# Tuning a nanobody against a NusB/RsmB/TIM44 domain protein

The target is a NusB/RsmB/TIM44 domain-containing protein from Thermoprotei archaea, and the sequence used may be just one domain of it.

Target: MKQLYYVEYVLADVLTLVEQRRISLRGAMSKYFQKHPELEVIKGLARAFALGLLRRYKLLDFISEQLLGIKIEKLKTWEKNLLRAIIYEARFRQISKNRILKASSKLSQIRISKRDLELIQSIEIKSLLRGLDNTRRLSIIYSQPEWVIRYFVNLLGLNEAITLLEKLNRKPTIFTFKIKLQPWLVMYYRLDAVNMF

Starting nanobody: QVQLQESGGGLVQAGGSLRLSCAASGTTFNIVNTGWYRQAPGKEREFVATILSSGITFYADSVKGRFTISRDNAKNTVYLQMNSLKPEDTAVYYCAVRLSGYYARTYWGQGTQVTVSS

Predicted complex (target, then binder):
Amino acid sequence: MKQLYYVEYVLADVLTLVEQRRISLRGAMSKYFQKHPELEVIKGLARAFALGLLRRYKLLDFISEQLLGIKIEKLKTWEKNLLRAIIYEARFRQISKNRILKASSKLSQIRISKRDLELIQSIEIKSLLRGLDNTRRLSIIYSQPEWVIRYFVNLLGLNEAITLLEKLNRKPTIFTFKIKLQPWLVMYYRLDAVNMF
Amino acid sequence: QVQLQESGGGLVQAGGSLRLSCAASGTTFNIVNTGWYRQAPGKEREFVATILSSGITFYADSVKGRFTISRDNAKNTVYLQMNSLKPEDTAVYYCAVRLSGYYARTYWGQGTQVTVSS
């Protein structure tokens, strides 16, 4: 049976809806799969990918700049999100390089080689971040704006800010618990997250 | 276009040293990274070391502490200093560069043989 879908393209489509329509990931997923009911079987996989990607998007963008010389913010939205999906799979998933290369063929502005995937897969992230100041490094690691990092570090000190950032970067159950404990912090953060998602 | 000329391979006894060179010519201002890869007979090509345009370096675990990658910007040349060589380091060593920008490509050298005798 021929597979007619690439989850990477579903991710690019859904995340593009999020950015262009300024709607939640849940809303974008609902709209997308209502229009594409034949893809319902992969909805769970697509959701897991999107969440993993969004928790790491600043790191994926940094990898793109450092290893490929591509500034992701200068790409069209769909290609930006596809490239993020490609880098995520190369680094954080056990997907064959040939499969990833086939998915990357829809990047009209960028050529991705097998050598690029090998480098992304093998590079030590800690070494890539060495030499960055704490604000920039934490922003990349936890995918939060630098002003949010500075706010938490100034408020809590470095060690406690890192603890908070780790908890905020966990699965939604952990976020719900933290939101309940600090309502004013949650409200401020939610406004930024809605604009991102 | 970029052309790559590898040199410095050869036969060496275990415990010995070799220095590989990868000289780049043509349009080199957009090089984002330069790396060394190796392929032993019957095996898949594997990563050895990379140096970014920023000067940051990365090594495969199997060569850390023994191999050093460096760059001479005046000569557009990247070096791989290989010390404490072992028979398992025997392979064809390839230099590769990544260019930035749209339609950017990875360019490969033709390879240089390194043979480490016991």
């Amino acid at each position: 049976m021929k597979q007619l879908y690439y989850v990477e393209y579903v991710l690019a489509d859904v995340l593009t809806l999020v950015e262009q329509r300024r709607i939640s990931l849940r809303g974008a997923m609902s709209k997308y799969f209502q229009k594409h009911p034949e893809l319902e079987v992969i909805k769970g996989l697509a959701r897991a990918f999107a969440l993993g990607l969004l928790r790491r998007y600043k790191l994926l963008d940094f990898i793109s700049e450092q290893l490929l010389g591509i500034k992701i913010e200068k790409l069209k939205t769909w290609e930006k999100n596809l490239l993020r999906a490609i880098i995520y799979e190369a680094r954080f998933r056990q997907i064959s390089k040939n499969r990833i290369l086939k998915a990357s063929s829809k990047l009209s502005q960028i050529r991705i080689s097998k050598r690029d995937l090998e480098l992304i897969q093998s590079i030590e992230i800690k070494s890539l971040l060495r030499g960055l100041d704490n604000t920039r490094r934490l922003s990349i690691i936890y995918s939060q704006p630098e002003w949010v990092i500075r706010y938490f570090v100034n408020l809590l000190g470095l060690n406690e800010a890192i603890t908070l950032l780790e908890k905020l970067n966990r699965k939604p159950t952990i976020f719900t618990f933290k939101i309940k404990l600090q309502p004013w912090l949650v409200m401020y953060y939610r406004l930024d997250a809605v604009n991102m998602f | 276009q970029v052309q790559l000329q590898e040199s410095g391979g050869g036969l060496v006894q275990a415990g010995g040293s070799l220095r590989l060179s990868c000289a780049a010519s043509g349009t080199t201002f957009n090089i984002v990274n330069t790396g060394w890869y190796r392929q032993a007979p019957g095996k898949e090509r594997e990563f050895v070391a990379t140096i970014l345009s920023s000067g940051i370096t990365f090594y495969a675990d199997s060569v850390k502490g023994r191999f050093t990658i460096s760059r001479d910007n005046a000569k557009n040349t990247v070096y791989l200093q290989m010390n404490s060589l072992k028979p398992e380091d025997t392979a064809v060593y390839y230099c590769a560069v990544r260019l930035s920008g749209y339609y950017a490509r990875t360019y490969w050298g033709q390879g240089t043989q390194v043979t480490v005798s016991s």

Both chains are numbered sequentially, without an antibody numbering scheme. The target's site joins two stretches of helix and loop, Glu65 to Ile70 and Ser108 to Arg130, mixing leucines and isoleucines with charged residues such as Arg115 and Asp116. The nanobody meets it with all three CDRs and part of its framework.

Nothing here is measured: the structures are predicted, and every effect on binding is a computational judgment of the modelled interface.

## Design 1: Tyr103→Leu + Thr106→Ser

In CDR3, Tyr103 only grazes target Ser108 and Gln109, while Thr106 hydrogen-bonds to target Ser113 and rests against Arg115. With both mutated, predicted affinity is higher, and this becomes the current lead.

Leu103 makes the same faint contacts, Ser106 loses the hydrogen bond, and the nanobody's Ile56 now reaches target Leu128. These contacts do not clearly explain the gain.

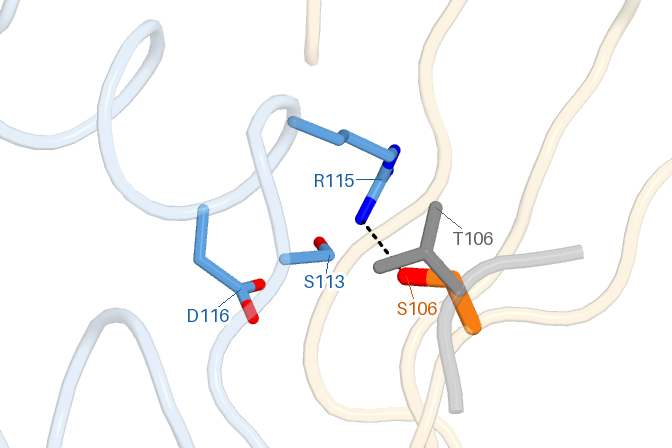
Thr106→Ser beside target Ser113, Arg115 and Asp116, with the old side chain gray, the new one orange and target residues blue. Each close-up shows one of several predicted models, with close polar atoms joined by dashes; the text follows the consensus of the predictions, so the two can differ.

## Design 2: Leu99→Ala + Ser106→Thr

Leu99 in CDR3 brushes target Leu68, and Ser106 sits loosely by target Ser113, Arg115 and Asp116. Computed binding goes up, and both mutations are carried forward.

Ala99 has no lasting contact, but the restored Thr106 leans on target Arg115 and hydrogen-bonds to Asp116. The nanobody's Ala104 gains a backbone-to-backbone hydrogen bond with target Arg111, while Phe58 leaves target Leu128 and Ala96 loses its backbone bond to target Arg115. A better-seated CDR3 may be responsible, though neither mutation is isolated.

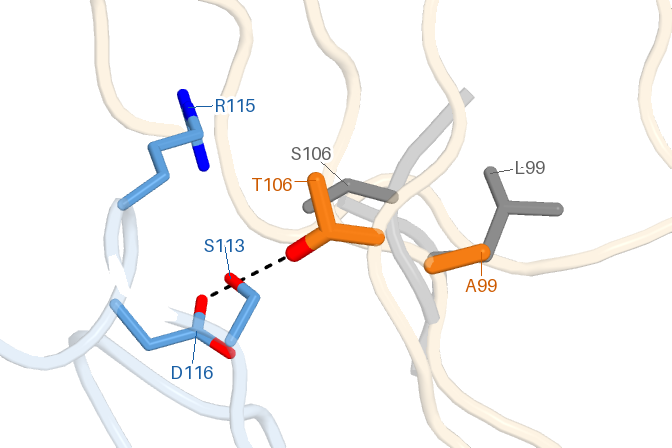
Ser106→Thr and Leu99→Ala, with target Ser113, Arg115 and Asp116.

## Design 3: Asn33→Glu

Asn33 in CDR1 hydrogen-bonds to both the backbone of target Leu67 and to target Arg115. The mutation is predicted to impair binding, so design 2 stays the lead.

Glu33 forms a salt bridge with Arg115, but the Leu67 bond is gone and the nanobody docks differently. An amide can both donate and accept hydrogen bonds, whereas a carboxylate only accepts, which probably costs the link between the site's two stretches.

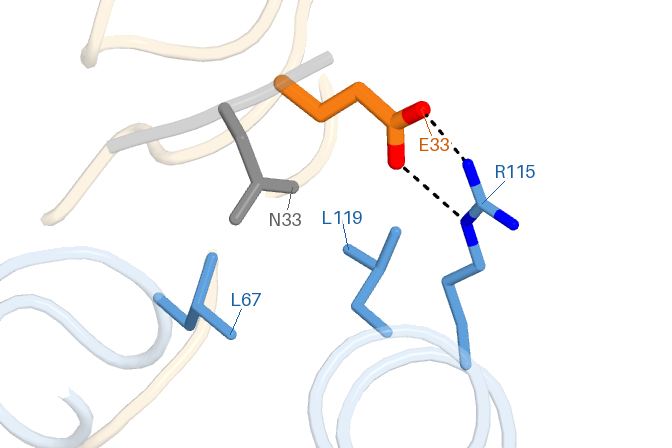
Asn33→Glu among target Leu67, Arg115 and Leu119.

## Design 4: Ser100→Glu + Ala104→Leu

Ser100 lies against target Gly69, and Ala104 makes the backbone bond to target Arg111. Predicted affinity is much lower, and the pair is dropped.

Glu100 still meets Gly69, but Leu104 disengages. The nanobody's Arg98 also loses its packing with target Leu68, and its Trp108 comes off target Arg115. One or both larger side chains may unseat CDR3.

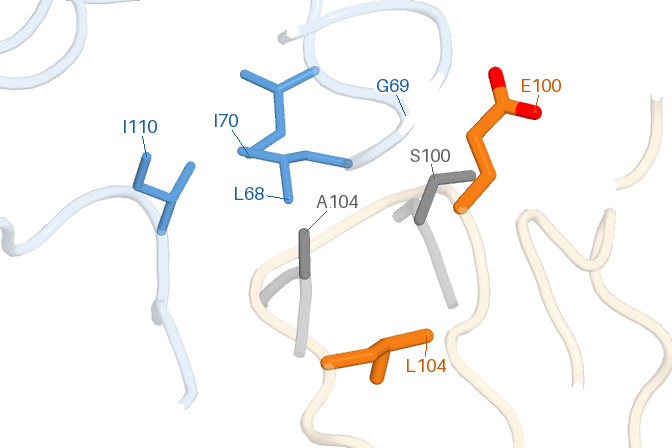
Ala104→Leu and Ser100→Glu near target Leu68, Gly69, Ile70 and Ile110.

## Design 5: Val32→Ser + Phe58→Ile

Val32 in CDR1 nestles against target Leu67, Leu68 and Gly69, while Phe58 in CDR2 covers target Ile123 and Ser127. Computed binding goes down sharply, leaving the lead unchanged.

Ser32 only skims its patch, and Ile58 keeps Ile123 but loses Ser127. Both mutations remove nonpolar surface, a plausible cause that cannot be divided between them.

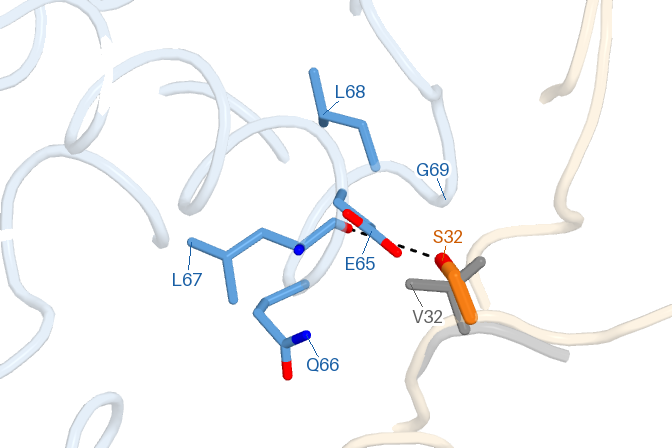
Val32→Ser against target Glu65 through Gly69.

## Design 6: Asn33→Asp

Aspartate closely matches the shape of Asn33, which links the target's Leu67 backbone and Arg115. Predicted affinity is lower, and asparagine stays.

Asp33 trades those hydrogen bonds for a salt bridge to Arg115, and the pose shifts. Among other changes, the nanobody's Val32 leaves target Leu68, Phe47 replaces Tyr37 against target Arg115, and Phe58 moves from target Ile123 to Glu118. Since both acids fall short, the missing amide donor looks more important than side-chain length.

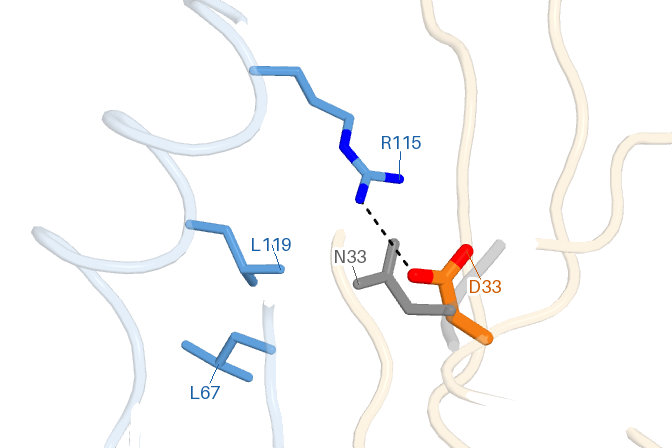
Asn33→Asp with target Leu67, Arg115 and Leu119.

## Design 7: Val32→Ile + Arg98→Tyr

Val32 contacts target Leu67 through Gly69. Arg98 in CDR3 lies along target Leu68, hydrogen-bonds to the backbones of Leu68 and Arg111, and forms a salt bridge with Asp116. The pair is predicted to impair binding severely and is not kept.

The nanobody can no longer be placed reliably. Tyrosine cannot reproduce arginine's charge and multiple donors, making it the natural suspect, but Ile32 may contribute.

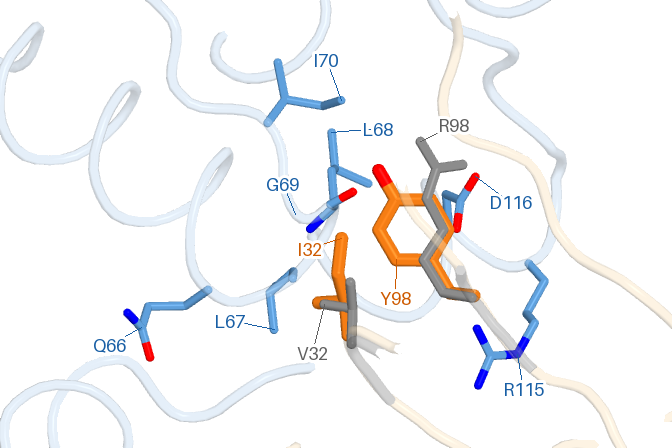
Arg98→Tyr and Val32→Ile laid onto the earlier design's pose, with target Gln66 through Ile70, Arg115 and Asp116.

## Design 8: Ala96→Tyr + Thr106→Leu

Both CDR3 residues touch target Arg115, and Thr106 also hydrogen-bonds to target Asp116. Computed binding falls steeply, so design 2 remains the lead.

Tyr96 finds no stable partner, and Leu106 keeps Arg115 but has no hydroxyl for Asp116. The nanobody's Arg98 loses its bond to the target Leu68 backbone, while Ala104 and Arg105 let go of target Arg111. Added bulk around Arg115 may pry the loop away.

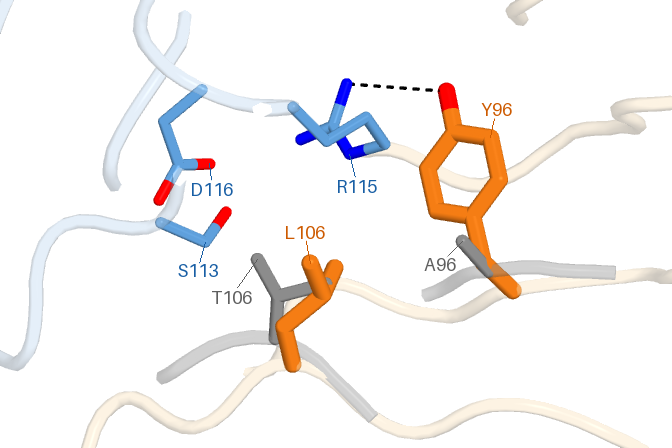
Thr106→Leu and Ala96→Tyr by target Ser113, Arg115 and Asp116.

## Design 9: Val32→Tyr + Phe58→Pro

Val32 sits on target Leu67 through Gly69, and Phe58 on target Ile123 and Ser127. Predicted affinity is far lower, and both mutations are discarded.

No dependable binding mode emerges. Tyrosine may be too large for valine's place, and proline both removes the aromatic ring and could distort the nanobody's strand.

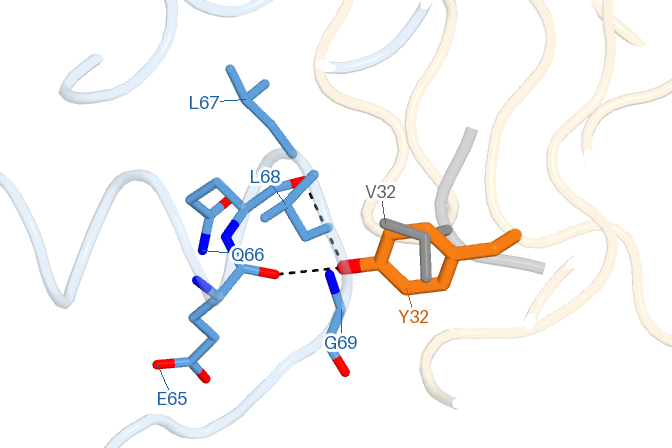
Val32→Tyr beside target Glu65 through Gly69.

## Design 10: Ala104→Pro

Ala104 engages the target through its backbone bond to Arg111. This mutation is predicted to improve binding and gives the new lead.

Pro104 keeps that bond, presumably through its carbonyl, and its ring settles against target Ile70 and Ile110. The neighboring nanobody residue, Leu103, now reaches Ile110 too. Proline probably adds compact nonpolar surface while holding the loop in a suitable shape.

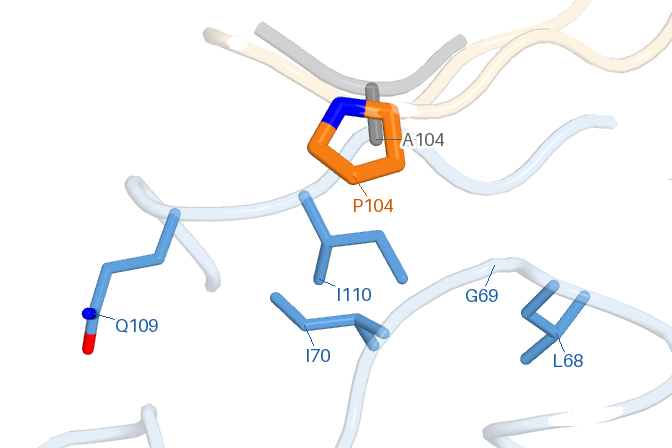
Ala104→Pro with target Leu68, Gly69, Ile70, Gln109 and Ile110.

## Design 11: Val32→Trp + Thr34→Trp

In the current lead, Val32 contacts target Leu67 and Gly69, and Thr34, also in CDR1, just grazes target Arg115. Computed binding goes down heavily, and design 10 stays ahead.

The model gives no trustworthy placement. Two indole rings flanking the nanobody's Asn33 may be more than this close approach can accommodate.

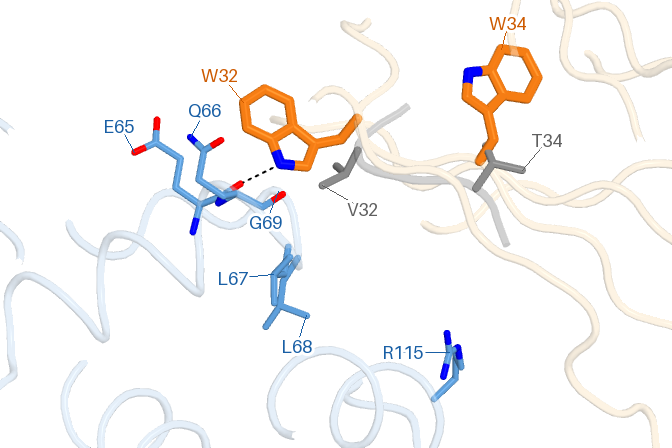
Val32→Trp and Thr34→Trp with target Glu65 through Gly69 and Arg115.

## Design 12: Val32→Trp + Arg105→Glu

Val32 rests on target Leu67 and Gly69, and Arg105 in CDR3 lies against target Arg111. Predicted affinity is much lower, so the lead holds.

Although glutamate might seem a good partner for Arg111, the docking becomes uncertain. Tryptophan at 32 is shared with design 11, which suggests crowding, but the charge reversal cannot be cleared.

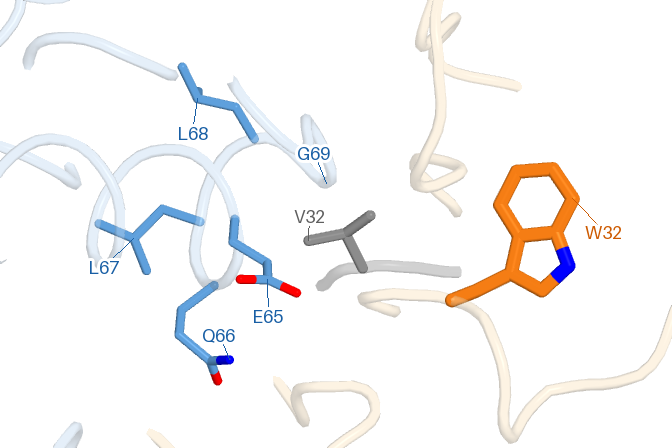
Val32→Trp next to target Glu65 through Gly69.

## Design 13: Tyr102→Pro

Tyr102 in CDR3 has no persistent target contact in the current lead. Computed binding is essentially unchanged, and tyrosine is retained.

Pro102 only brushes target Gln109. The position seems peripheral, which would explain why so different a side chain is tolerated.

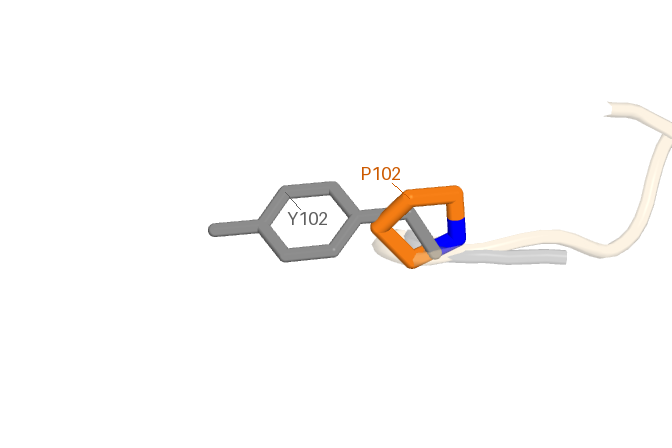
Tyr102→Pro, with no target residue close enough to be drawn.

## Design 14: Pro104→Glu

Pro104 fits against target Ile70 and Ile110 and bonds to the Arg111 backbone. Replacing it is predicted to impair binding greatly, so proline stays.

Glu104 holds none of these contacts. The nanobody's Ser100, Leu103 and Thr106 also lose target Gly69, Arg111 and Asp116, respectively. A flexible, charged side chain likely suits the isoleucine patch poorly and loosens the surrounding loop.

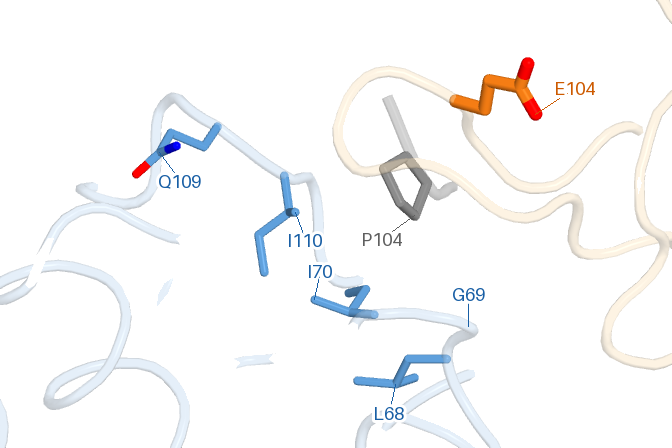
Pro104→Glu near target Leu68, Gly69, Ile70, Gln109 and Ile110.

## Design 15: Arg98→Ile + Pro104→Leu

Arg98 ties together target Leu68, Arg111 and Asp116, while Pro104 engages target Ile70, Ile110 and Arg111. Computed binding drops a long way, and neither mutation is adopted.

The complex has no reliable arrangement. Isoleucine cannot make arginine's polar bonds, and leucine lacks proline's compact rigidity, so either could be responsible.

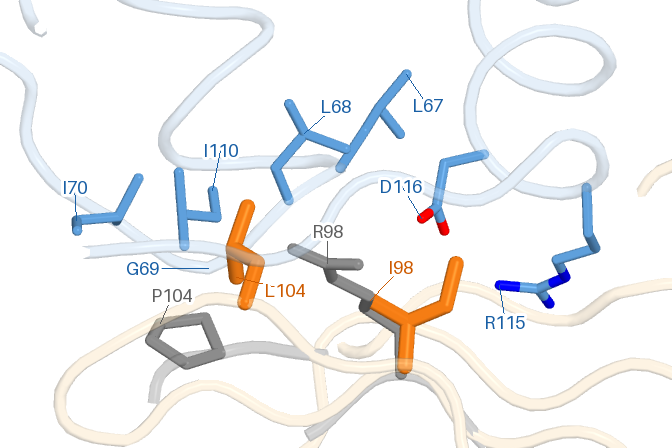
Arg98→Ile and Pro104→Leu laid onto the earlier design's pose, with target Leu67 through Ile70, Ile110, Arg115 and Asp116.

## The resulting nanobody

Design 10 is the best overall, with a confidently modelled interface and much higher predicted affinity than the start. Its net mutations, all in CDR3, are Leu99→Ala + Tyr103→Leu + Ala104→Pro.

Final nanobody: QVQLQESGGGLVQAGGSLRLSCAASGTTFNIVNTGWYRQAPGKEREFVATILSSGITFYADSVKGRFTISRDNAKNTVYLQMNSLKPEDTAVYYCAVRASGYLPRTYWGQGTQVTVSS

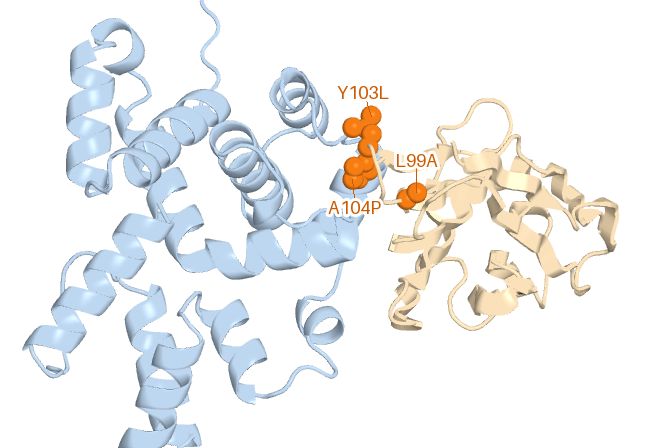
The whole final complex, with the target pale blue, the nanobody pale orange and side chains that differ from the start as orange spheres.

## What this target wants

The predictions favor a binder that bridges both stretches of the site. The clearest evidence, from single mutations, supports a neutral amide at nanobody position 33, linking the target's Leu67 backbone to Arg115, and proline at 104, against target Ile70 and Ile110.

Paired mutations suggest, less firmly, keeping Arg98 for target Asp116 and the nearby backbone, a compact nonpolar Val32 on target Leu67 and Gly69, an aromatic Phe58 over target Ile123, and Thr106 with its hydroxyl on target Asp116. The nanobody's framework Tyr37 and Trp108 flank target Arg115 but are untested, and position 102 appears permissive.

The predictions disfavor acids at nanobody positions 33 and 104, even where a salt bridge forms. Designs that put large aromatics at 32 or 96, or that replace Arg98, all have far lower computed binding.